An antibody Fv against a YceI family protein

An arginine on an exposed strand was the landmark of this site on a YceI family protein from Sphingobacteriaceae. Glutamates, threonines and serines surrounded it, making a largely polar surface.

Target sequence: MNFWKIDPPHSAIHFKVKHMLIATVTGLFTKFKGTVESTNGANFEDSRAEISIETNSVYTNETYRDDHLRSPEFFDAEKFPNITFSSTSLIKTKNENHFLLSGNLTIKGITKEVKLTAIYGGSVEDNGQLKAGFEVTGTISRKAFDLTYNPLMEAGGMVVSENVDILANIELVKA

Starting Fv: VH: QVQLQESGPGLVKPSETLSLTCTVSGYSITDGGSQNWIRQPFGKGLEWMGYINAADINSFNPSLKNRVTISRDTSKNQFSLKLSSVTAADTAVYYCARSRGSRSFDYWGQGTTVTVSS VL: DIQMTQSPSSLSASVGDRVTITCRASQDINGKLNWYQQKPGKAPKLLIYYTKKLQSGVPSRFSGSGSGTDYTFTISSLQPEDIATYFCQQGLTIPLTFGGGTKLEIK

Folding the sequences together gives this model.
Amino acid sequence: MNFWKIDPPHSAIHFKVKHMLIATVTGLFTKFKGTVESTNGANFEDSRAEISIETNSVYTNETYRDDHLRSPEFFDAEKFPNITFSSTSLIKTKNENHFLLSGNLTIKGITKEVKLTAIYGGSVEDNGQLKAGFEVTGTISRKAFDLTYNPLMEAGGMVVSENVDILANIELVKA
Amino acid sequence: QVQLQESGPGLVKPSETLSLTCTVSGYSITDGGSQNWIRQPFGKGLEWMGYINAADINSFNPSLKNRVTISRDTSKNQFSLKLSSVTAADTAVYYCARSRGSRSFDYWGQGTTVTVSS
Amino acid sequence: DIQMTQSPSSLSASVGDRVTITCRASQDINGKLNWYQQKPGKAPKLLIYYTKKLQSGVPSRFSGSGSGTDYTFTISSLQPEDIATYFCQQGLTIPLTFGGGTKLEIK
Repeated sequence: MNFWKIDPPHSAIHFKVKHMLIATVTGLFTKFKGTVESTNGANFEDSRAEISIETNSVYTNETYRDDHLRSPEFFDAEKFPNITFSSTSLIKTKNENHFLLSGNLTIKGITKEVKLTAIYGGSVEDNGQLKAGFEVTGTISRKAFDLTYNPLMEAGGMVVSENVDILANIELVKA
Repeated sequence: QVQLQESGPGLVKPSETLSLTCTVSGYSITDGGSQNWIRQPFGKGLEWMGYINAADINSFNPSLKNRVTISRDTSKNQFSLKLSSVTAADTAVYYCARSRGSRSFDYWGQGTTVTVSS
Repeated sequence: DIQMTQSPSSLSASVGDRVTITCRASQDINGKLNWYQQKPGKAPKLLIYYTKKLQSGVPSRFSGSGSGTDYTFTISSLQPEDIATYFCQQGLTIPLTFGGGTKLEIK
């Protein structure tokens, strides 16, 4: 059994959304944890990934926006303290080091299957620890997770796009 | 020689909280895999209740309506189940079990019977 | 939730017979199917994981096969100690779910 943990100081989970369809708002979650279990050492095909993100750790470098995102009108972080992902498959594609990562994403108590792209960046040994890197990208729909907000409660009354782009840079440490 | 052993009260009154502990020897609960609770009502099939993994990531069966808490005490190599607001329908044999990446349960405790009755 | 339909619910066979139990998932589970033996009054015991991989210490008369939604468990030559209830279980998605079981008896 090969067990890997996300190394949070060397990892980042970002999201991007269009504001007024002309500008991009970028945010991140500052607190998360995750594991990967593999059967074949650093061969990650058919691995099982589990990720938990603390919802209240959302950060967009604007205090009022971050408070709104935590509120019942958006994430409702008190009621739904975690965003979770549990993989169902990790399959190599024709492109070397590229994987189709499928799994169940839960936001605000709503679970939907998502398909993400994972690019394996290689493995290195550092001071006796084996480390592996992944870049994970994808797009999700806010409406699929009931992530709507009232423009009257948002400063500026601005329209935010339905699609949210995800970019996660993940470093794993073999346990 | 991996061993898992359930312990806790065999009788719980309705509306109270069922509380069980699993003591693990032969591996560390911090080093890999997931620690699970599975129950079997008499004459019925097996129901997975939830897990806690070696990084404290939880998952629970949604059929249990958020009544389940699973926690661990790594200093004692133990993990625990709490099931709140129990009814007679929660009467069952309760097992603790280790799971692997295939989500197979390769080691089981012997099971402990919990009866919910006035 | 992925429902696991197991058949038959009970089975009677003679020592030396080939025994086959089937398990159908309500959706494709990508080979993430496990088999267990449970003797009366005992905890289940893992026999086969990931469709066909034999757990350490399990006799070679036990085998598994299948893909997609349809999976099969086989005992090539039934032994007296194989009296038990057998369960399948999918490991693809949470909640993890079990089949209803097959009670195996010897004539």

All structures and binding effects described here were computed, and none was measured. Numbering runs sequentially along each chain, with antibody residues marked heavy or light.

At the start, that arginine, target R48, hydrogen-bonded to the backbones of heavy G101, light G91 and light L92. Nearby, target E50 formed a salt bridge with heavy R103. Each step altered the template, meaning the best design so far, and was compared with it.

The first swap, light I94L, replaced a CDR-L3 isoleucine that grazed target S86. Predicted affinity increased, and this design became the template. Leucine also only grazed S86, while heavy R100 gained contact with target M1. Moving the side chain's branch point may have helped the loops settle, but the local contacts did not explain the gain.

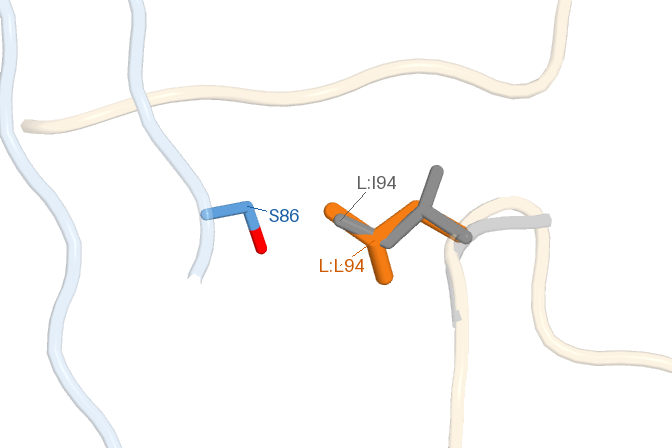
Light I94L beside target S86, with the old side chain gray, the new one orange and target residues blue. Each close-up shows one of several predicted models, with close polar atoms joined by dashes; a bond that most other predictions lack is treated as absent in the text.

Heavy I57D changed a CDR-H2 residue that rested against target K33, G34 and E50. The variant ranked far lower, and the model could not place it reliably. Aspartate probably gave up useful nonpolar cover over the strands while bringing a negative charge near E50.

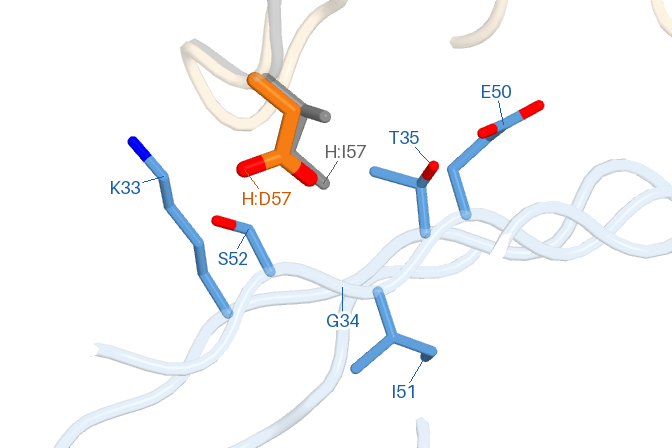
Heavy I57D, laid onto the earlier design's pose, with target K33, G34, T35, E50, I51 and S52.

The next step paired heavy Y51F with light L92G. The CDR-H2 tyrosine hydrogen-bonded to target E50, and the CDR-L3 leucine lay against target T88. Together the swaps were predicted to weaken binding. Phenylalanine still touched E50 but lacked the bonding hydroxyl, and glycine kept the backbone bond to R48 but lost T88. Heavy G101 also lost its bond to R48. Either swap could have been responsible.

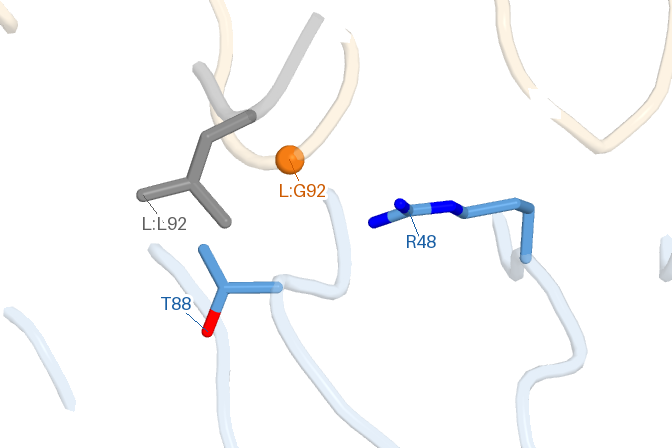
Light L92G with target R48 and T88.

Heavy R100L altered the CDR-H3 residue lying against target M1, alongside light K52D at a CDR-L2 position with no lasting target contact. Predicted affinity was essentially unchanged, so the template stayed. Leucine brushed target M1 and E37, and the aspartate made no stable contact. Neither positive charge seemed essential, although opposing effects could have cancelled.

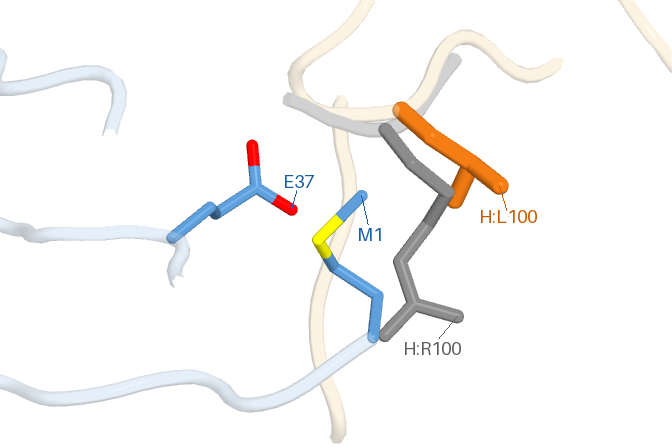
Heavy R100L with target M1 and E37.

Heavy G33F put a ring on a CDR-H1 glycine that lightly touched target F3 and E37. By the model, this variant was much less likely to bind. No trustworthy placement emerged, suggesting that the loop could not accommodate the ring in its existing shape.

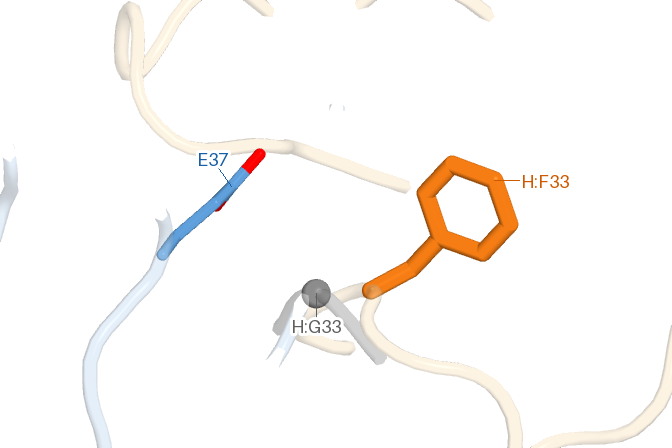
Heavy G33F with target E37.

In CDR-H2, heavy N53H replaced an asparagine that hydrogen-bonded to target T35. Predicted affinity fell sharply, and the binding arrangement became uncertain. Histidine can also form hydrogen bonds, but its larger ring may not have matched the geometry of the compact amide.

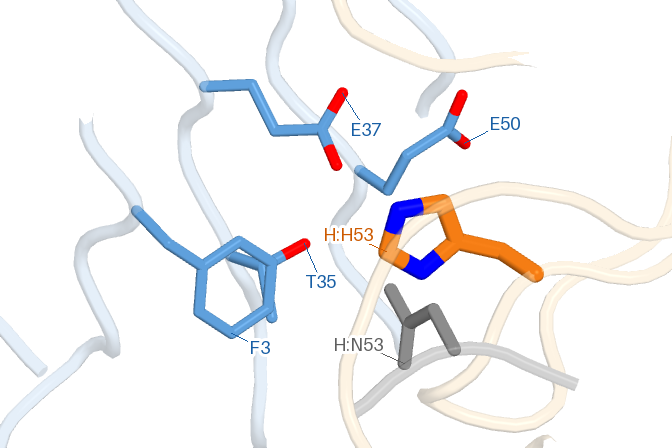
Heavy N53H with target F3, T35, E37 and E50.

Heavy G32V was combined with light L92N. The CDR-H1 glycine skimmed target F3 and E37, while the leucine met R48 and T88. The pair was computed to be unfavorable. Valine made no lasting target contact, whereas asparagine kept both of leucine's partners. New hydrogen bonds, from the heavy T30 backbone to target K5 and from light K32 to the target T88 backbone, did not compensate. Valine may have distorted its loop, but neither swap was tested alone.

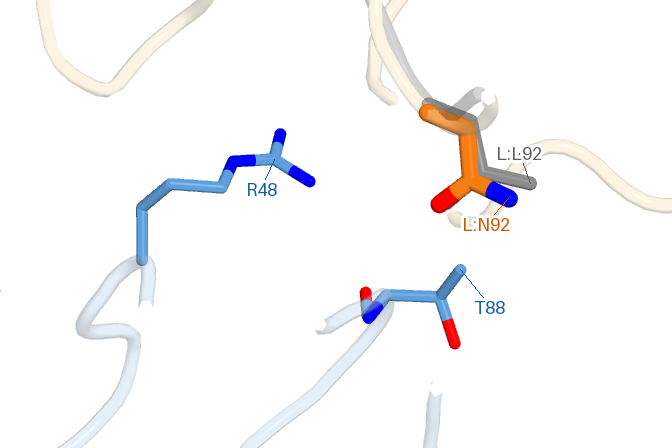
Light L92N with target R48 and T88.

Heavy G33D and heavy N53S then changed the glycine near target F3 and E37 together with the asparagine bonded to target T35. This design ranked much lower and had no dependable modelled placement. Aspartate might have crowded the loop or repelled E37, and serine might have been too short to reach T35. Their effects could not be separated.

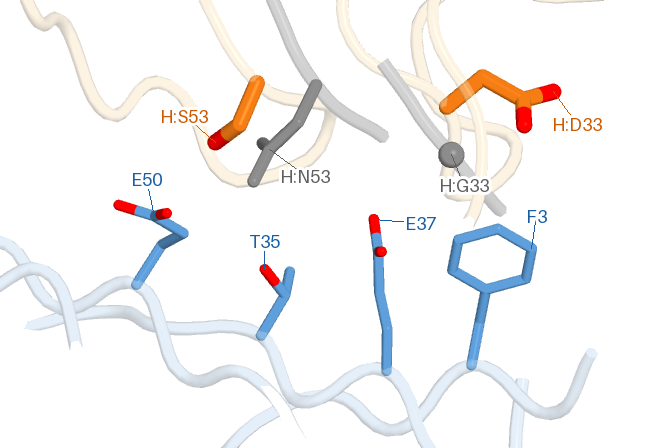
Heavy N53S and heavy G33D with target F3, T35, E37 and E50.

Heavy G33K placed a positive charge at the same glycine, beside target F3 and E37. It was predicted to weaken binding greatly. Although lysine could in principle pair with E37, the model found no convincing complex. With aromatic, acidic and basic replacements all in poorly ranked designs, limited space or a need for glycine's flexibility seemed a better explanation than charge.

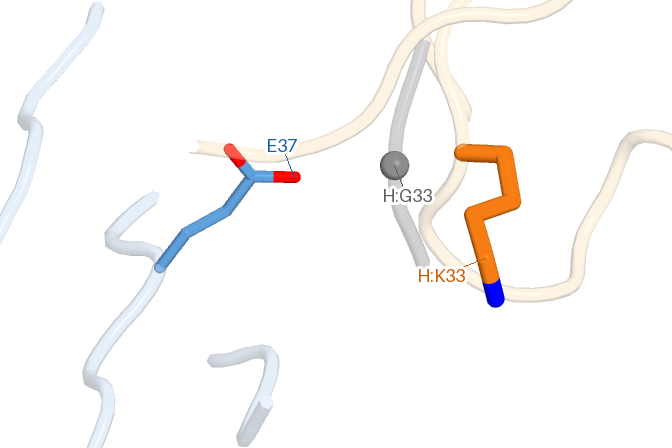
Heavy G33K with target E37.

Another step joined heavy D31S, at a CDR-H1 residue just reaching target F3, with light L92Y, at the leucine contacting R48 and T88. The design ranked about level with the template and was not kept. Serine still brushed F3, and tyrosine preserved the R48 backbone bond and the T88 contact. Light T93 gained a hydrogen bond to target N104, while the heavy A54 backbone lost one to target K5. Light position 92 apparently had room for a ring.

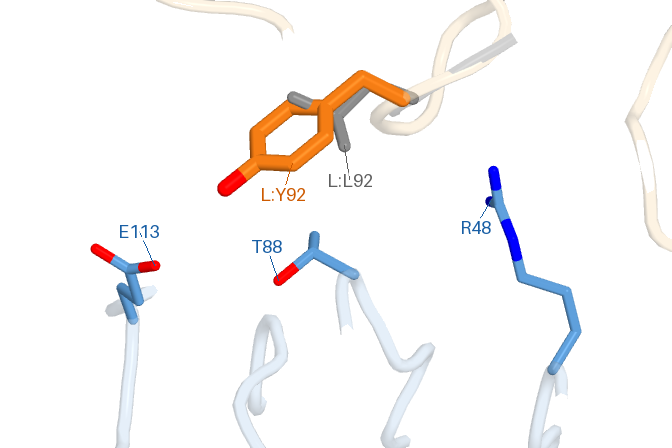
Light L92Y with target R48, T88 and E113.

Heavy R100Q came with light T93A. The arginine lay against target M1, and the CDR-L3 threonine had only marginal contact with target T88 and N104. The pair was predicted to strengthen binding and became the template, retaining light I94L. Both new residues kept their predecessors' contacts. Heavy R103 gained a hydrogen bond to the target S87 backbone, though heavy A54 lost its bond to K5. The smaller side chains may have let the loops seat better, but neither swap could be credited alone.

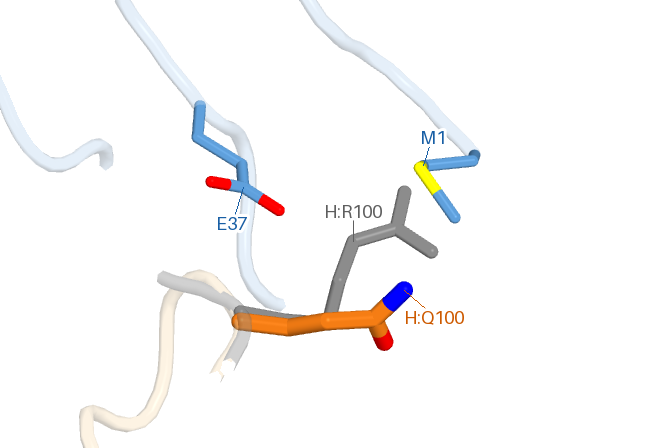
Heavy R100Q with target M1 and E37.

Heavy G101F and light L92F were tried together. The CDR-H3 glycine bonded through its backbone to target E37 and R48, and the leucine contacted R48 and T88. Predicted affinity decreased. Both positions kept those interactions, and heavy F101 added contact with target M1, E37 and T39. However, heavy R103 lost its bond to S87, hinting that the added bulk had shifted CDR-H3.

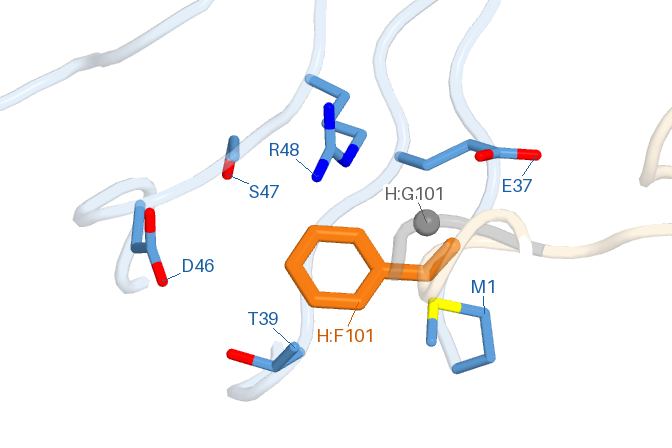
Heavy G101F with target M1, E37, T39, D46, S47 and R48.

Heavy G101F was then made alone, again replacing the glycine bonded to target E37 and R48. It too ranked lower than the template. The ring spread across target E37, T39, D46, S47 and R48, but the backbone bonds disappeared, as did the bond from heavy R103 to S87. This swap was therefore unfavorable in the model without light L92F, probably because it disturbed the loop's polar contacts.

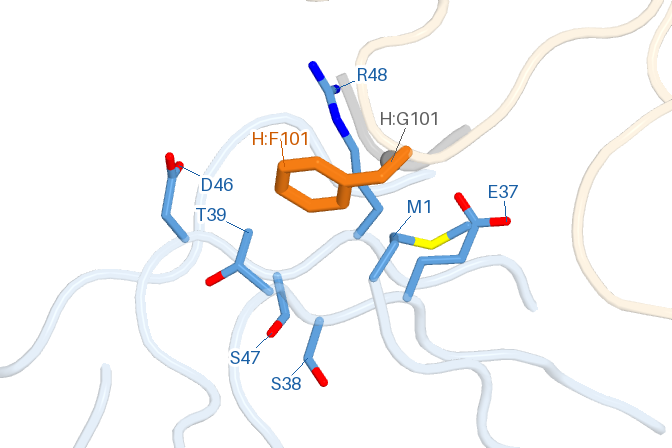
Heavy G101F with target M1, E37, S38, T39, D46, S47 and R48.

Light G91H and light A93L enlarged a CDR-L3 glycine whose backbone bonded to target R48 and an alanine that skimmed target T88 and N104. The combination was computed to be strongly unfavorable. Histidine kept the backbone bond, and leucine pressed against T88. Yet heavy G101 lost its bond to R48, and heavy R103 lost its bonds to target S86 and S87. One or both larger residues may have displaced the neighboring CDR-H3.

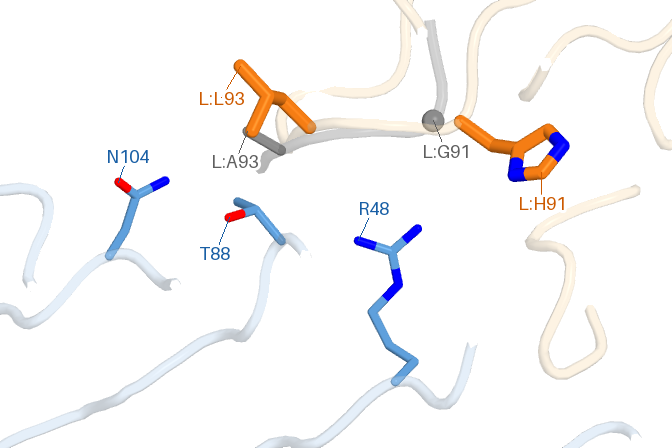
Light A93L and light G91H with target R48, T88 and N104.

Heavy Q100R restored arginine where glutamine touched target M1, while light L94K replaced the leucine grazing target E50 and S86. The model rated this design less likely to bind. Arginine kept the M1 contact, and lysine formed a salt bridge with E50. Since heavy R103 already paired with E50, another positive charge may have offered little against the cost of shedding water. The return of arginine could also have contributed.

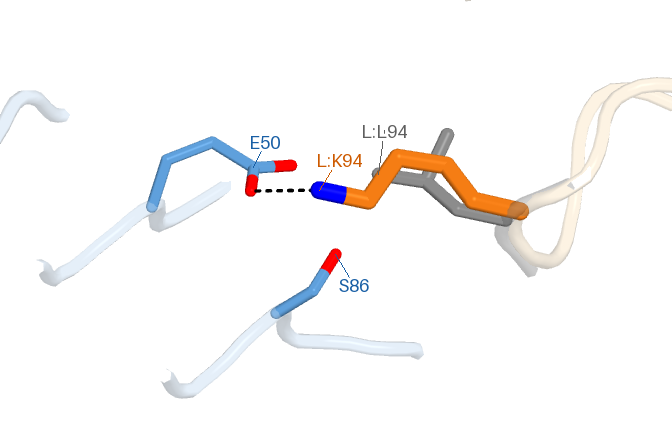
Light L94K with target E50 and S86.

Heavy G33Y changed the CDR-H1 glycine, which now lightly touched target M1, F3 and E37. Predicted affinity decreased, and the template was retained. Tyrosine made no consistent target contact, again suggesting that this loop position was best left without a side chain.

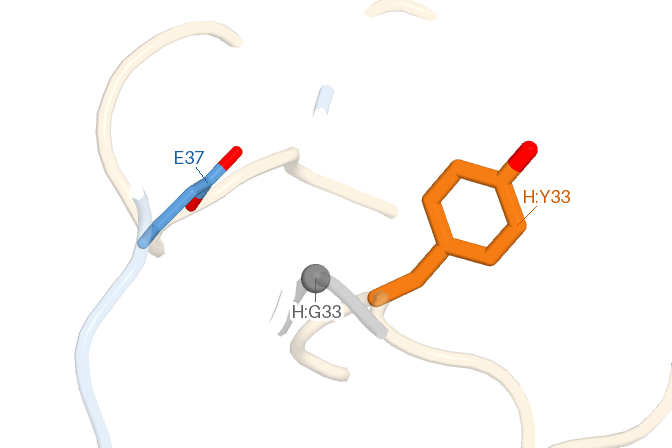
Heavy G33Y with target E37.

The best design overall carried light I94L, heavy R100Q and light T93A. It ranked higher than the starting Fv, and its interface was predicted with moderate confidence.

Final Fv: VH: QVQLQESGPGLVKPSETLSLTCTVSGYSITDGGSQNWIRQPFGKGLEWMGYINAADINSFNPSLKNRVTISRDTSKNQFSLKLSSVTAADTAVYYCARSQGSRSFDYWGQGTTVTVSS VL: DIQMTQSPSSLSASVGDRVTITCRASQDINGKLNWYQQKPGKAPKLLIYYTKKLQSGVPSRFSGSGSGTDYTFTISSLQPEDIATYFCQQGLALPLTFGGGTKLEIK

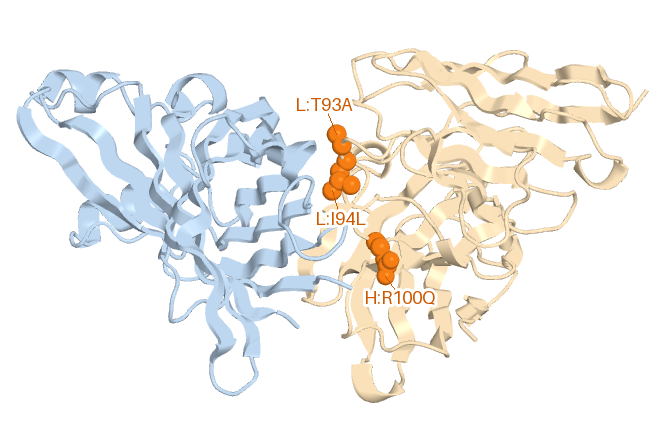
The final complex, with the target pale blue, the Fv pale orange and side chains that differ from the start as orange spheres.

For this target, the predictions favored a close polar fit around R48 and E50. Target R48 was held by the backbones of heavy G101, light G91 and light L92, with glycine preferred at the first two. Target E50 was served by the hydroxyl of heavy Y51 and the charge of heavy R103, which also bonded to S86 and S87. Along the strands, the model favored a compact amide at heavy 53 for target T35 and a nonpolar side chain at heavy 57 over K33 and G34. Heavy A54 met target F3, the heavy D56 backbone bonded to K33, light Y50 touched T39, and light K32 paired with D46.

At the edges, the predictions favored leucine at light 94 and the combination of glutamine at heavy 100 with alanine at light 93. Light 92 appeared to accept leucine or tyrosine against target T88. They argued against replacing heavy G33, putting an acid at heavy 57, or adding bulk around R48 at the glycines, where extra contact came at the expense of existing hydrogen bonds.